Engineer: The target is a nucleoid-associated protein from Rhodopirellula sp.: MFKGLGNLGNIASMVGALQQLPDKMQELNERMKSERVNASSGCGTVHVSMNGVGHVEEVKIAGDLTGENLEHAIRDATNAAGAAAKQLYAEAMGQMARDMDLNLPGIDNILTNLTGGS

The starting binder is a nanobody, numbered sequentially along its chain: QVQLVESGGGLVQAGGSLRLSCAASGSIHNINVMGWYRQAPGKQRELVAAIILGGTIIYADSVKGRFTISRDNAKNTVYLQMNSLKPGDTAVYYCNLIAIRRFRADSYWGQGTQVTVSS

Predicted structure:
């Protein structure tokens, strides 16, 4: 029942949205598994492909680095890919929350914390 | 897995009071929403009240001012104080917990407790 601006309508919509959350999170998780981010080491030698849930899909080494230089390049590329994957997930989670009209401060904080912080 | 056990239902006269309790046990994550729903015969299950960890409380319009939800986080137990009960409050009351984690959320339900309000 529509009673005044916002609050009563939002409360009823929030009830439906809360019970949809398991299905929506599952849909988001499946989408994140299929999406990819790519990053390279600063030197350009190591390339890492990672999905939106943080699984490394591919590592390619396009040069003859060895020893500590290779180890540093792998770390650089992997950390960059991890940062990109976190960003992808955070943006997708934020959009899901907006689409579900989950705008209560307690829920917003919970969802933001799950993305590893902004 | 999470288990929810409701208690406190029963038969009460209109104008009376009841207090429902719901104890949650099992693999409960720190991030969750607990609440109470009710279902009268022939009707859809509807929200009565919910409390979000962090303090936000939601009530259905039909119970505002009469019902109070509260929570003991240390015991993972939620309470519903129901005052000024009306025959229209007659329903099975279900406890609900939504566990929220990084890549999933799960909704758990209790078996329900009958509340009957006689005129």
């Amino acid at each position: 029942m529509f009673k005044g601006l916002g609050n009563l309508g939002n409360i009823a919509s929030m009830v439906g949205a809360l019970q949809q959350l398991p299905d929506k999170m599952q849909e988001l998780n499946e989408r994140m598994k299929s999406e990819r981010v790519n990053a390279s080491s600063g030197c350009g030698t190591v390339h890492v492909s990672m999905n939106g849930v943080g699984h490394v899909e591919e590592v390619k080494i396009a040069g003859d680095l060895t020893g500590e230089n290779l180890e540093h390049a792998i770390r650089d590329a992997t950390n960059a890919a991890g940062a990109a994957a976190k960003q992808l997930y955070a943006e997708a989670m934020g959009q899901m929350a907006r689409d579900m009209d989950l705008n209560l401060p307690g829920i917003d904080n919970i969802l933001t914390n799950l993305t590893g912080g902004s | 897995q999470v288990q929810l056990v409701e208690s406190g239902g029963g038969l009460v006269q209109a104008g009376g009071s009841l207090r429902l309790s719901c104890a949650a046990s099992g693999s409960i994550h720190n991030i969750n929403v607990m609440g109470w729903y009710r279902q009268a015969p022939g009707k859809q299950r509807e929200l009565v009240a919910a409390i979000i960890l962090g303090g936000t409380i939601i009530y259905a319009d039909s119970v505002k001012g009469r019902f109070t939800i509260s929570r003991d986080n240390a015991k993972n137990t939620v309470y519903l104080q129901m005052n000024s009960l009306k025959p229209g409050d007659t329903a099975v009351y279900y406890c609900n917990l939504i566990a929220i984690r990084r890549f999933r959320a799960d909704s758990y339900w209790g078996q329900g407790t009958q509340v009957t309000v006689s005129s």

Where do they meet?

Analyst: The site is largely hydrophobic and helical, spanning target Ile11 to Asn29 and Leu104 to Thr115, plus Val53 and Tyr89. The binder's CDR3 supplies most starting contacts, and its Tyr37, Asn96 and Ser107 hydrogen-bond to target Gln19. All structures and outcomes here are computed, without experimental confirmation.

Engineer: Binder Ile52 in CDR2 grazes target Leu104, and Ile98 in CDR3 rests on Leu18. Do Ile52 to Val and Ile98 to Trp make a better binder?

Analyst: No, a poorer one is predicted. Trp98 reaches target Leu21, Pro22 and Met25, but the pose shifts and binder Tyr37 loses its bond to Gln19. The indole may be too bulky here.

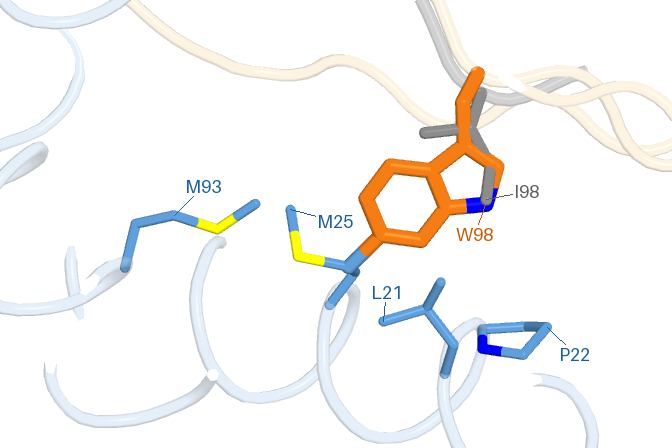
Ile98 to Trp near target Leu21, Pro22 and Met25, with the old side chain gray and overlaid on the new pose, the new one orange and target residues blue. Each close-up shows one of several predicted models, with close polar atoms joined by dashes; the text counts only contacts that most of the models share.

Engineer: In CDR3, Phe103 sits against target Val53 and Tyr89, while Arg102 and Asp106 touch only lightly. Would Arg102 to Gly, Phe103 to Ser and Asp106 to Ser hold more firmly?

Analyst: Far less firmly, in the prediction, and no reliable pose emerges. Removing the ring probably empties a hydrophobic patch, while glycine may loosen the loop.

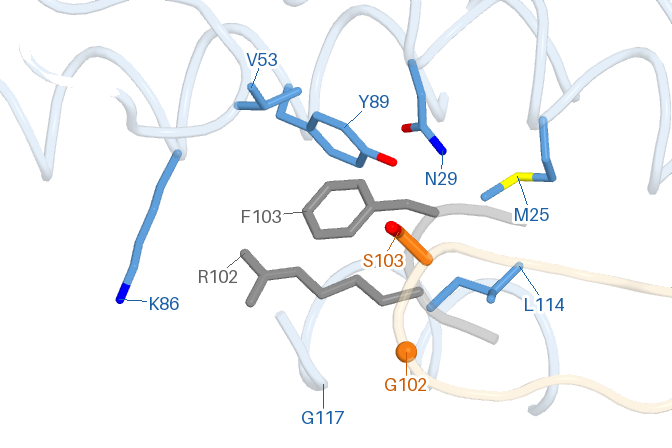
Phe103 to Ser and Arg102 to Gly near target Val53, Tyr89 and Leu114.

Engineer: Binder Leu53 brushes target Ile110, and Arg102 skims Lys86, Tyr89 and Leu114. Would Leu53 to Phe and Arg102 to Pro help or hurt?

Analyst: They are predicted to help, and this design becomes the running best. Phe53 settles against target Ile110 and Pro102 against Leu114. Both offer nonpolar surface to nonpolar partners, and proline may also stiffen CDR3.

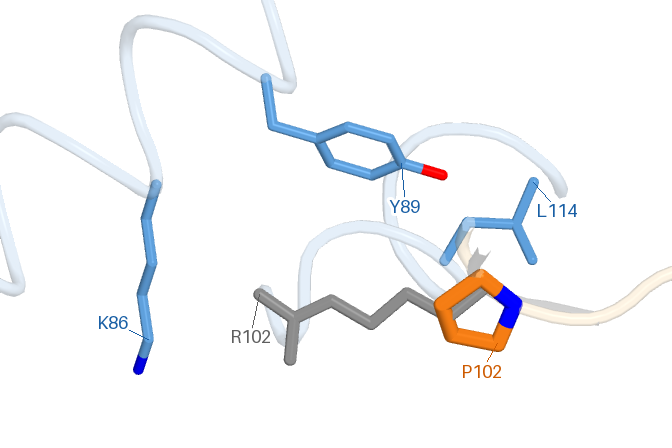
Arg102 to Pro near target Lys86, Tyr89 and Leu114.

Engineer: Binder Ile52 still grazes target Leu104, and Asn96 bonds to Gln19. Do Ile52 to Arg and Asn96 to Leu beat the running best?

Analyst: No, the predicted binding is far poorer, with no dependable placement. Leucine's side chain cannot hydrogen-bond, and arginine brings charge toward a greasy surface. Either could be responsible.

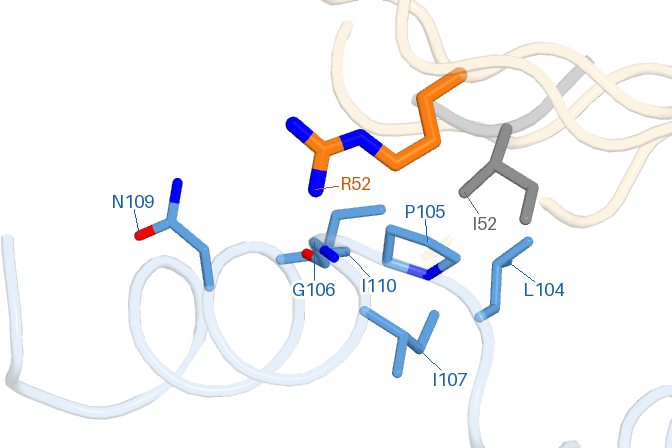
Ile52 to Arg near target Leu104, Pro105 and Ile107.

Engineer: Binder Ile58 contacts target Met14, Ala105 lies against Leu21, Pro22 and Met25, and Asp106 brushes Pro22. Would Ile58 to Met, Ala105 to Ile and Asp106 to Phe tighten the hold?

Analyst: The modelled hold is much weaker, and the pose is uncertain. Alanine already fits closely against the helix, so larger side chains there may crowd it.

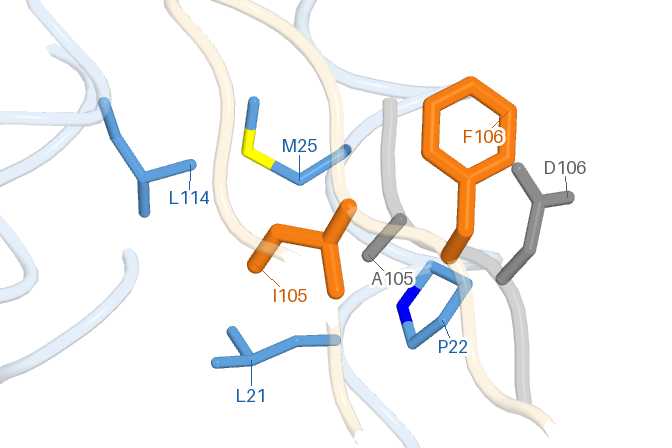
Ala105 to Ile and Asp106 to Phe near target Leu21, Pro22 and Met25.

Engineer: Binder Arg104 grazes target Met25, Asp106 grazes Pro22, and Ser107 skims Gln19 and Pro22. Do Arg104 to Gln, Asp106 to Tyr and Ser107 to Lys help or hurt?

Analyst: Neither, really, by the prediction, so the running best stands. Lys107 bonds to the backbone of target Gln19, but the pose shifts and binder Phe53 leaves Ile110. Gains and losses may cancel.

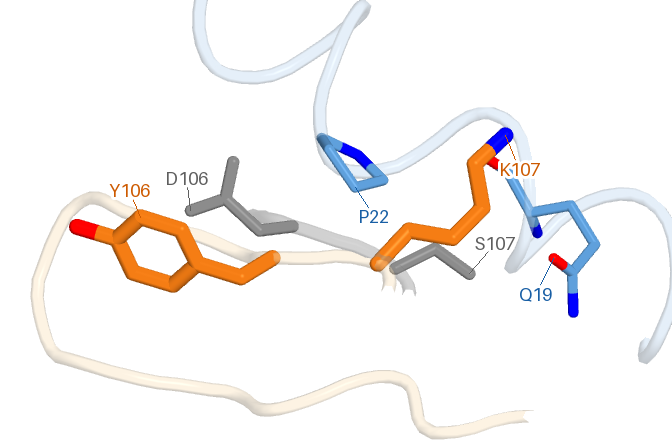
Ser107 to Lys and Asp106 to Tyr near target Gln19 and Pro22.

Engineer: Binder Thr56 rests on target Pro105, Phe103 contacts Asn29, Met32, Val53 and Tyr89, and Ser107 touches lightly. Are Thr56 to Arg, Phe103 to Tyr and Ser107 to Lys an improvement?

Analyst: Yes, this is the better predicted binder, and all three carry forward. In a shifted pose, Tyr103 keeps target Val53 and Tyr89, adds Thr115 and makes a backbone hydrogen bond to Asn29. Lys107 again reaches the Gln19 backbone, while Arg56 touches only lightly. The added bonds plausibly help, but no edit is isolated.

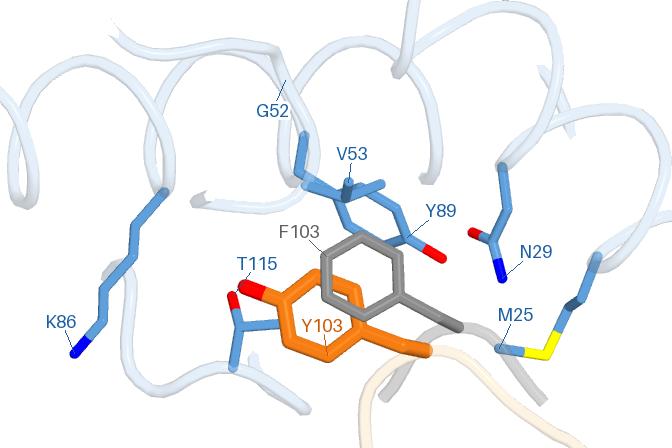
Phe103 to Tyr near target Asn29, Val53, Tyr89 and Thr115.

Engineer: Binder Ile98 contacts target Leu18 and Gln19, Pro102 meets Leu114, and Tyr103 has the partners just described. Would Ile98 to Trp, Pro102 to Ala and Tyr103 to Met grip more firmly?

Analyst: Much less firmly, as modelled, with no trustworthy pose. Tryptophan may again be too large, and the loop loses both its rigid proline and its ring at 103.

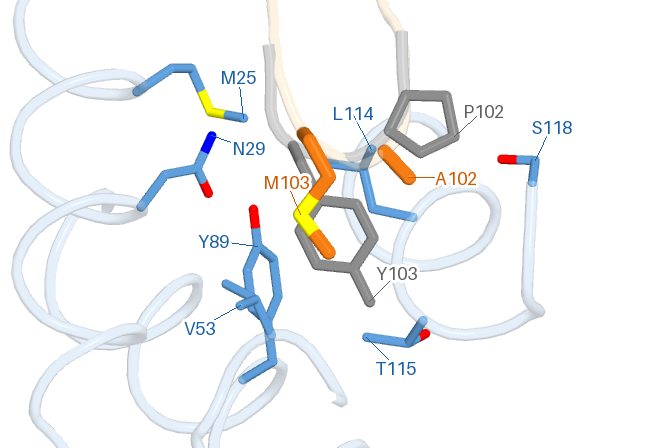
Tyr103 to Met and Pro102 to Ala near target Val53, Tyr89 and Leu114.

Engineer: In CDR2, Gly55 has no lasting contact and Ile58 lies on target Ile11 and Val15. What do Gly55 to Ser and Ile58 to Thr do?

Analyst: They help the predicted interaction and join the running best. Thr58 sits against target Ile11 and Ala12, while Ser55 stays clear. The smaller threonine may fit the helix better, or serine may steady the loop.

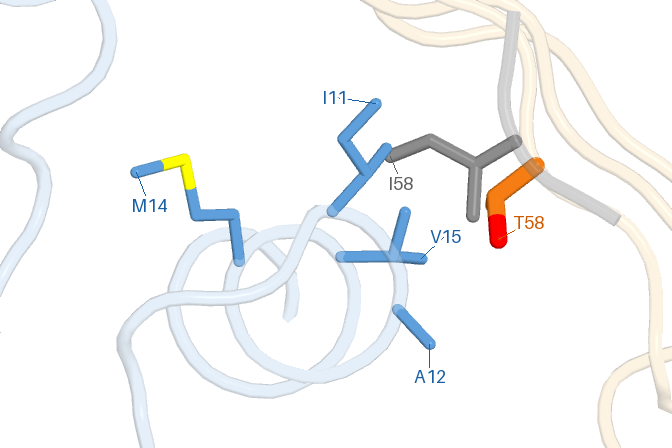
Ile58 to Thr near target Ile11, Ala12 and Val15.

Engineer: Binder Arg101 grazes target Met25 and Leu114, and Lys107 bonds to the Gln19 backbone. Do Arg101 to Gly and Lys107 to Ser give a better binder?

Analyst: No, a poorer one in the prediction. Gly101 keeps the same faint contacts, but Ser107 loses the bond, probably because it is too short. The glycine could still contribute.

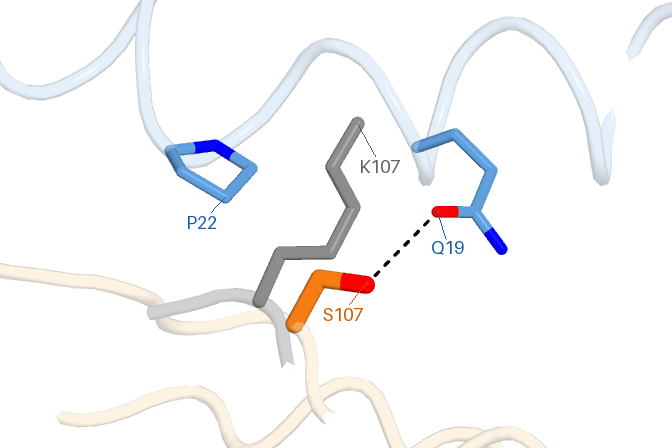
Lys107 to Ser near target Gln19 and Pro22.

Engineer: Binder Ala50 touches target Val15, and Tyr103 covers Val53, Tyr89 and Thr115. Would Ala50 to Phe and Tyr103 to Ile hold more firmly?

Analyst: Less firmly, as computed. Phe50 still meets target Val15. Ile103 retains the backbone bond to Asn29 but loses the side-chain packing, suggesting that this patch needs a ring's breadth.

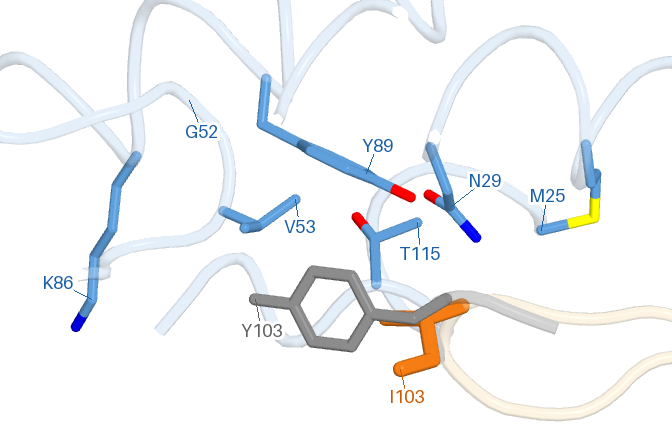
Tyr103 to Ile near target Asn29, Val53 and Tyr89.

Engineer: Binder Phe53 now spans target Ile107, Ile110 and Leu111, and Thr58 meets Ile11 and Ala12. Would Phe53 to Leu and Thr58 to Ile help or hurt?

Analyst: These reversions are predicted to hurt. Leu53 keeps only target Ile107, and Ile58 only Ile11. The ring apparently covers the cluster better, though the two effects are not separated.

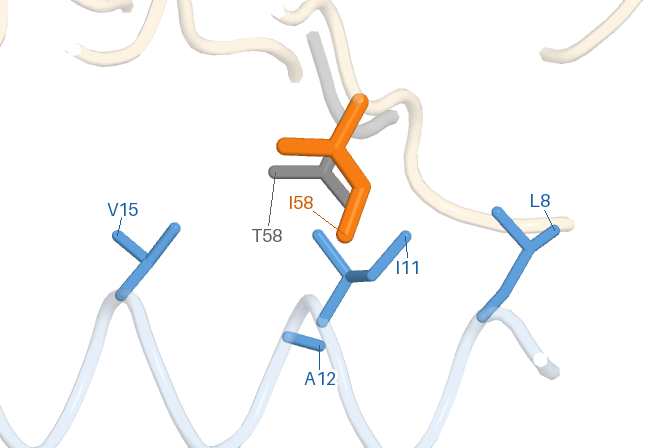
Thr58 to Ile near target Ile11, Ala12 and Val15.

Engineer: Binder Ala99 has no stable contact, and Arg101 skims target Met25 and Leu114. Do Ala99 to Asp and Arg101 to Gly improve on the running best?

Analyst: No, predicted binding is poorer. Neither position changes partners, but neighboring Pro102 loses its packing against target Leu114, hinting at an indirect effect on the loop.

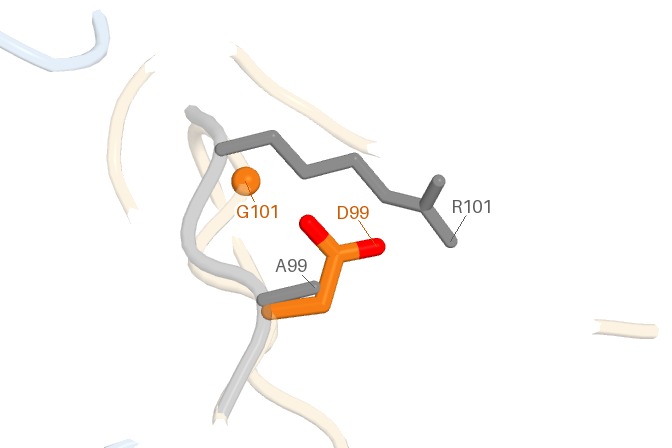
Arg101 to Gly and Ala99 to Asp, with no target residue close enough to draw.

Engineer: Binder Arg56 now bonds to the backbone of target Pro105, and Pro102 rests on Leu114. Would Arg56 to Asp and Pro102 to Leu strengthen the hold?

Analyst: The computed hold weakens. Leu102 gains target Tyr89 and Thr115, but Tyr103 loses Thr115, and Asp56 lies against Leu104 without the bond. Aspartate cannot donate to a backbone carbonyl, and leucine lacks proline's rigidity, which may outweigh the extra packing.

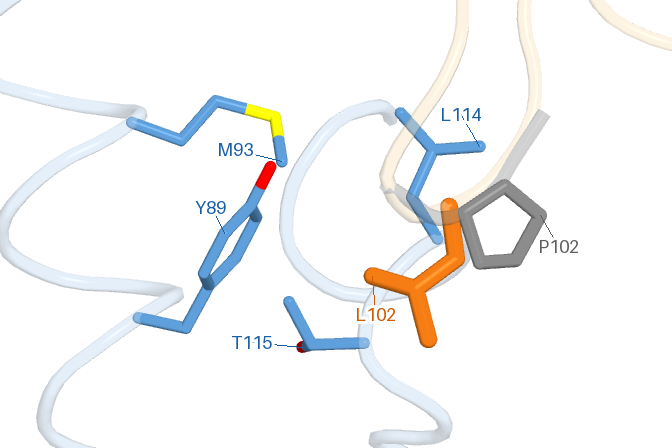
Pro102 to Leu near target Tyr89, Leu114 and Thr115.

Engineer: Binder Ile57 brushes target Ile11, and Arg101 brushes Met25 and Leu114. Do Ile57 to Phe and Arg101 to Tyr help or hurt?

Analyst: Neither, in the prediction, and they are not kept. Both rings make the same glancing contacts, so they probably bury little new surface.

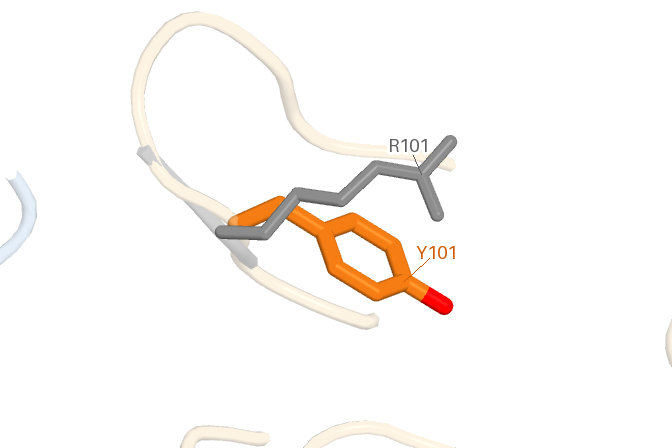
Arg101 to Tyr, with no target residue near enough to show.

Engineer: Binder His29 in CDR1 and Ala99 lack steady contacts, and Arg101 remains peripheral. Do His29 to Ser, Ala99 to Asp and Arg101 to Gly make a better binder?

Analyst: No, it is predicted to be on par, and the running best stays. Contacts are essentially unchanged and do not explain why the last two edits fare worse without Ser29.

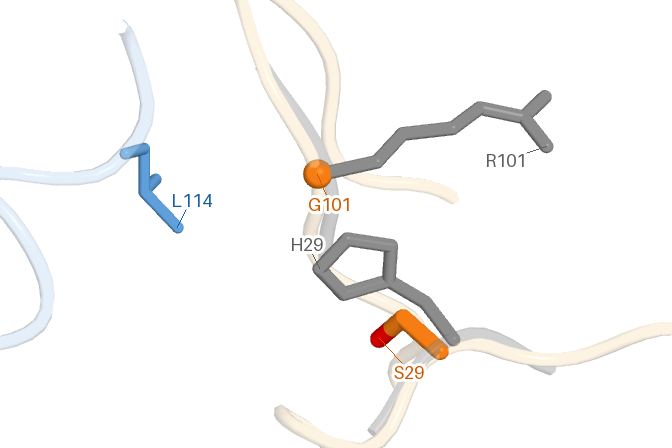
Arg101 to Gly and His29 to Ser, with target Leu114.

Engineer: Binder Val33 grazes target Leu18, Ile57 grazes Ile11, and Ala105 fits against Leu21 and Pro22. Would Val33 to Phe, Ile57 to Tyr and Ala105 to Ile hold more firmly?

Analyst: Far less firmly, as predicted. Phe33 presses on target Val15 and Leu18, and Ile105 adds Met25 and Leu114. But the pose shifts, pulling binder Ile31 off target Ile110 and Phe53 off Ile107. The added bulk may wedge the partners out of register.

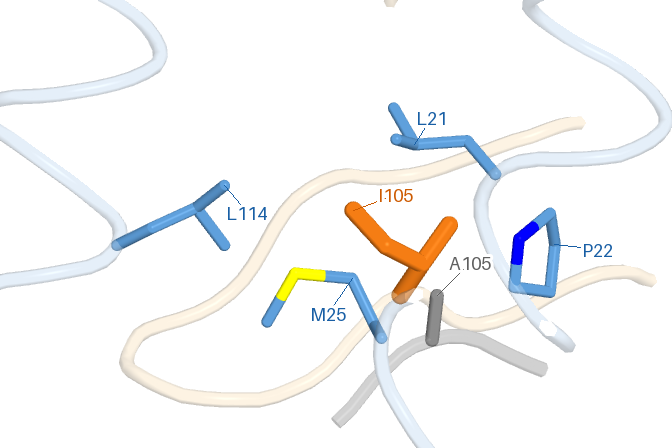
Ala105 to Ile near target Leu21, Pro22, Met25 and Leu114.

Engineer: Binder Ile52 now rests on target Val15, and Arg56 bonds to the Pro105 backbone. Would Ile52 to Phe and Arg56 to Gly help or hurt?

Analyst: They hurt the predicted interaction greatly. Phe52 moves onto target Met14 and Leu18, Gly56 loses contact, and binder Phe53 and Tyr103 lose target Ile107 and Val53, respectively. Crowding and the missing bond are both plausible causes.

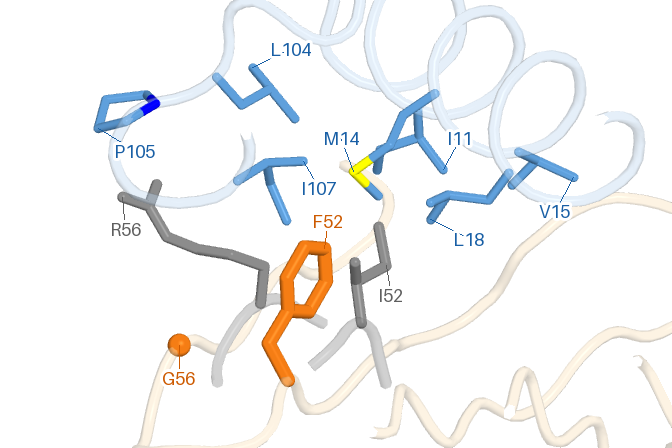
Ile52 to Phe and Arg56 to Gly near target Met14, Val15, Leu18 and Pro105.

Engineer: Which design is best overall?

Analyst: The one carrying Leu53 to Phe, Gly55 to Ser, Thr56 to Arg, Ile58 to Thr, Arg102 to Pro, Phe103 to Tyr and Ser107 to Lys. It is predicted to bind far better than the start, with a confidently modelled interface: QVQLVESGGGLVQAGGSLRLSCAASGSIHNINVMGWYRQAPGKQRELVAAIIFGSRITYADSVKGRFTISRDNAKNTVYLQMNSLKPGDTAVYYCNLIAIRPYRADKYWGQGTQVTVSS

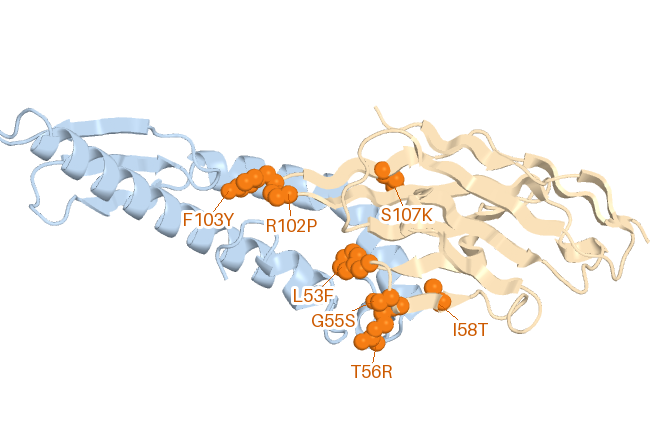
The final complex, with the target pale blue, the binder pale orange and side chains differing from the start as orange spheres.

Engineer: What does this target want from a binder?

Analyst: The predictions favor aromatic rings at binder 53, against target Ile107, Ile110 and Leu111, and at 103, against Val53 and Tyr89. Between these rings, they favor isoleucine at 98 and 100 on target Leu18 and Leu21, and proline at 102 on Leu114. Threonine at 58 suits target Ile11 and Ala12.

They also favor keeping binder Tyr37 and Asn96 bonded to target Gln19, with long hydrogen-bond donors, Lys107 and Arg56, reaching the backbone at Gln19 and Pro105.

They disfavor losing the ring at 103 or adding bulk at binder 52, 98 and 105, even when that adds contacts. Because the edits come in groups, these preferences for individual positions remain inferences.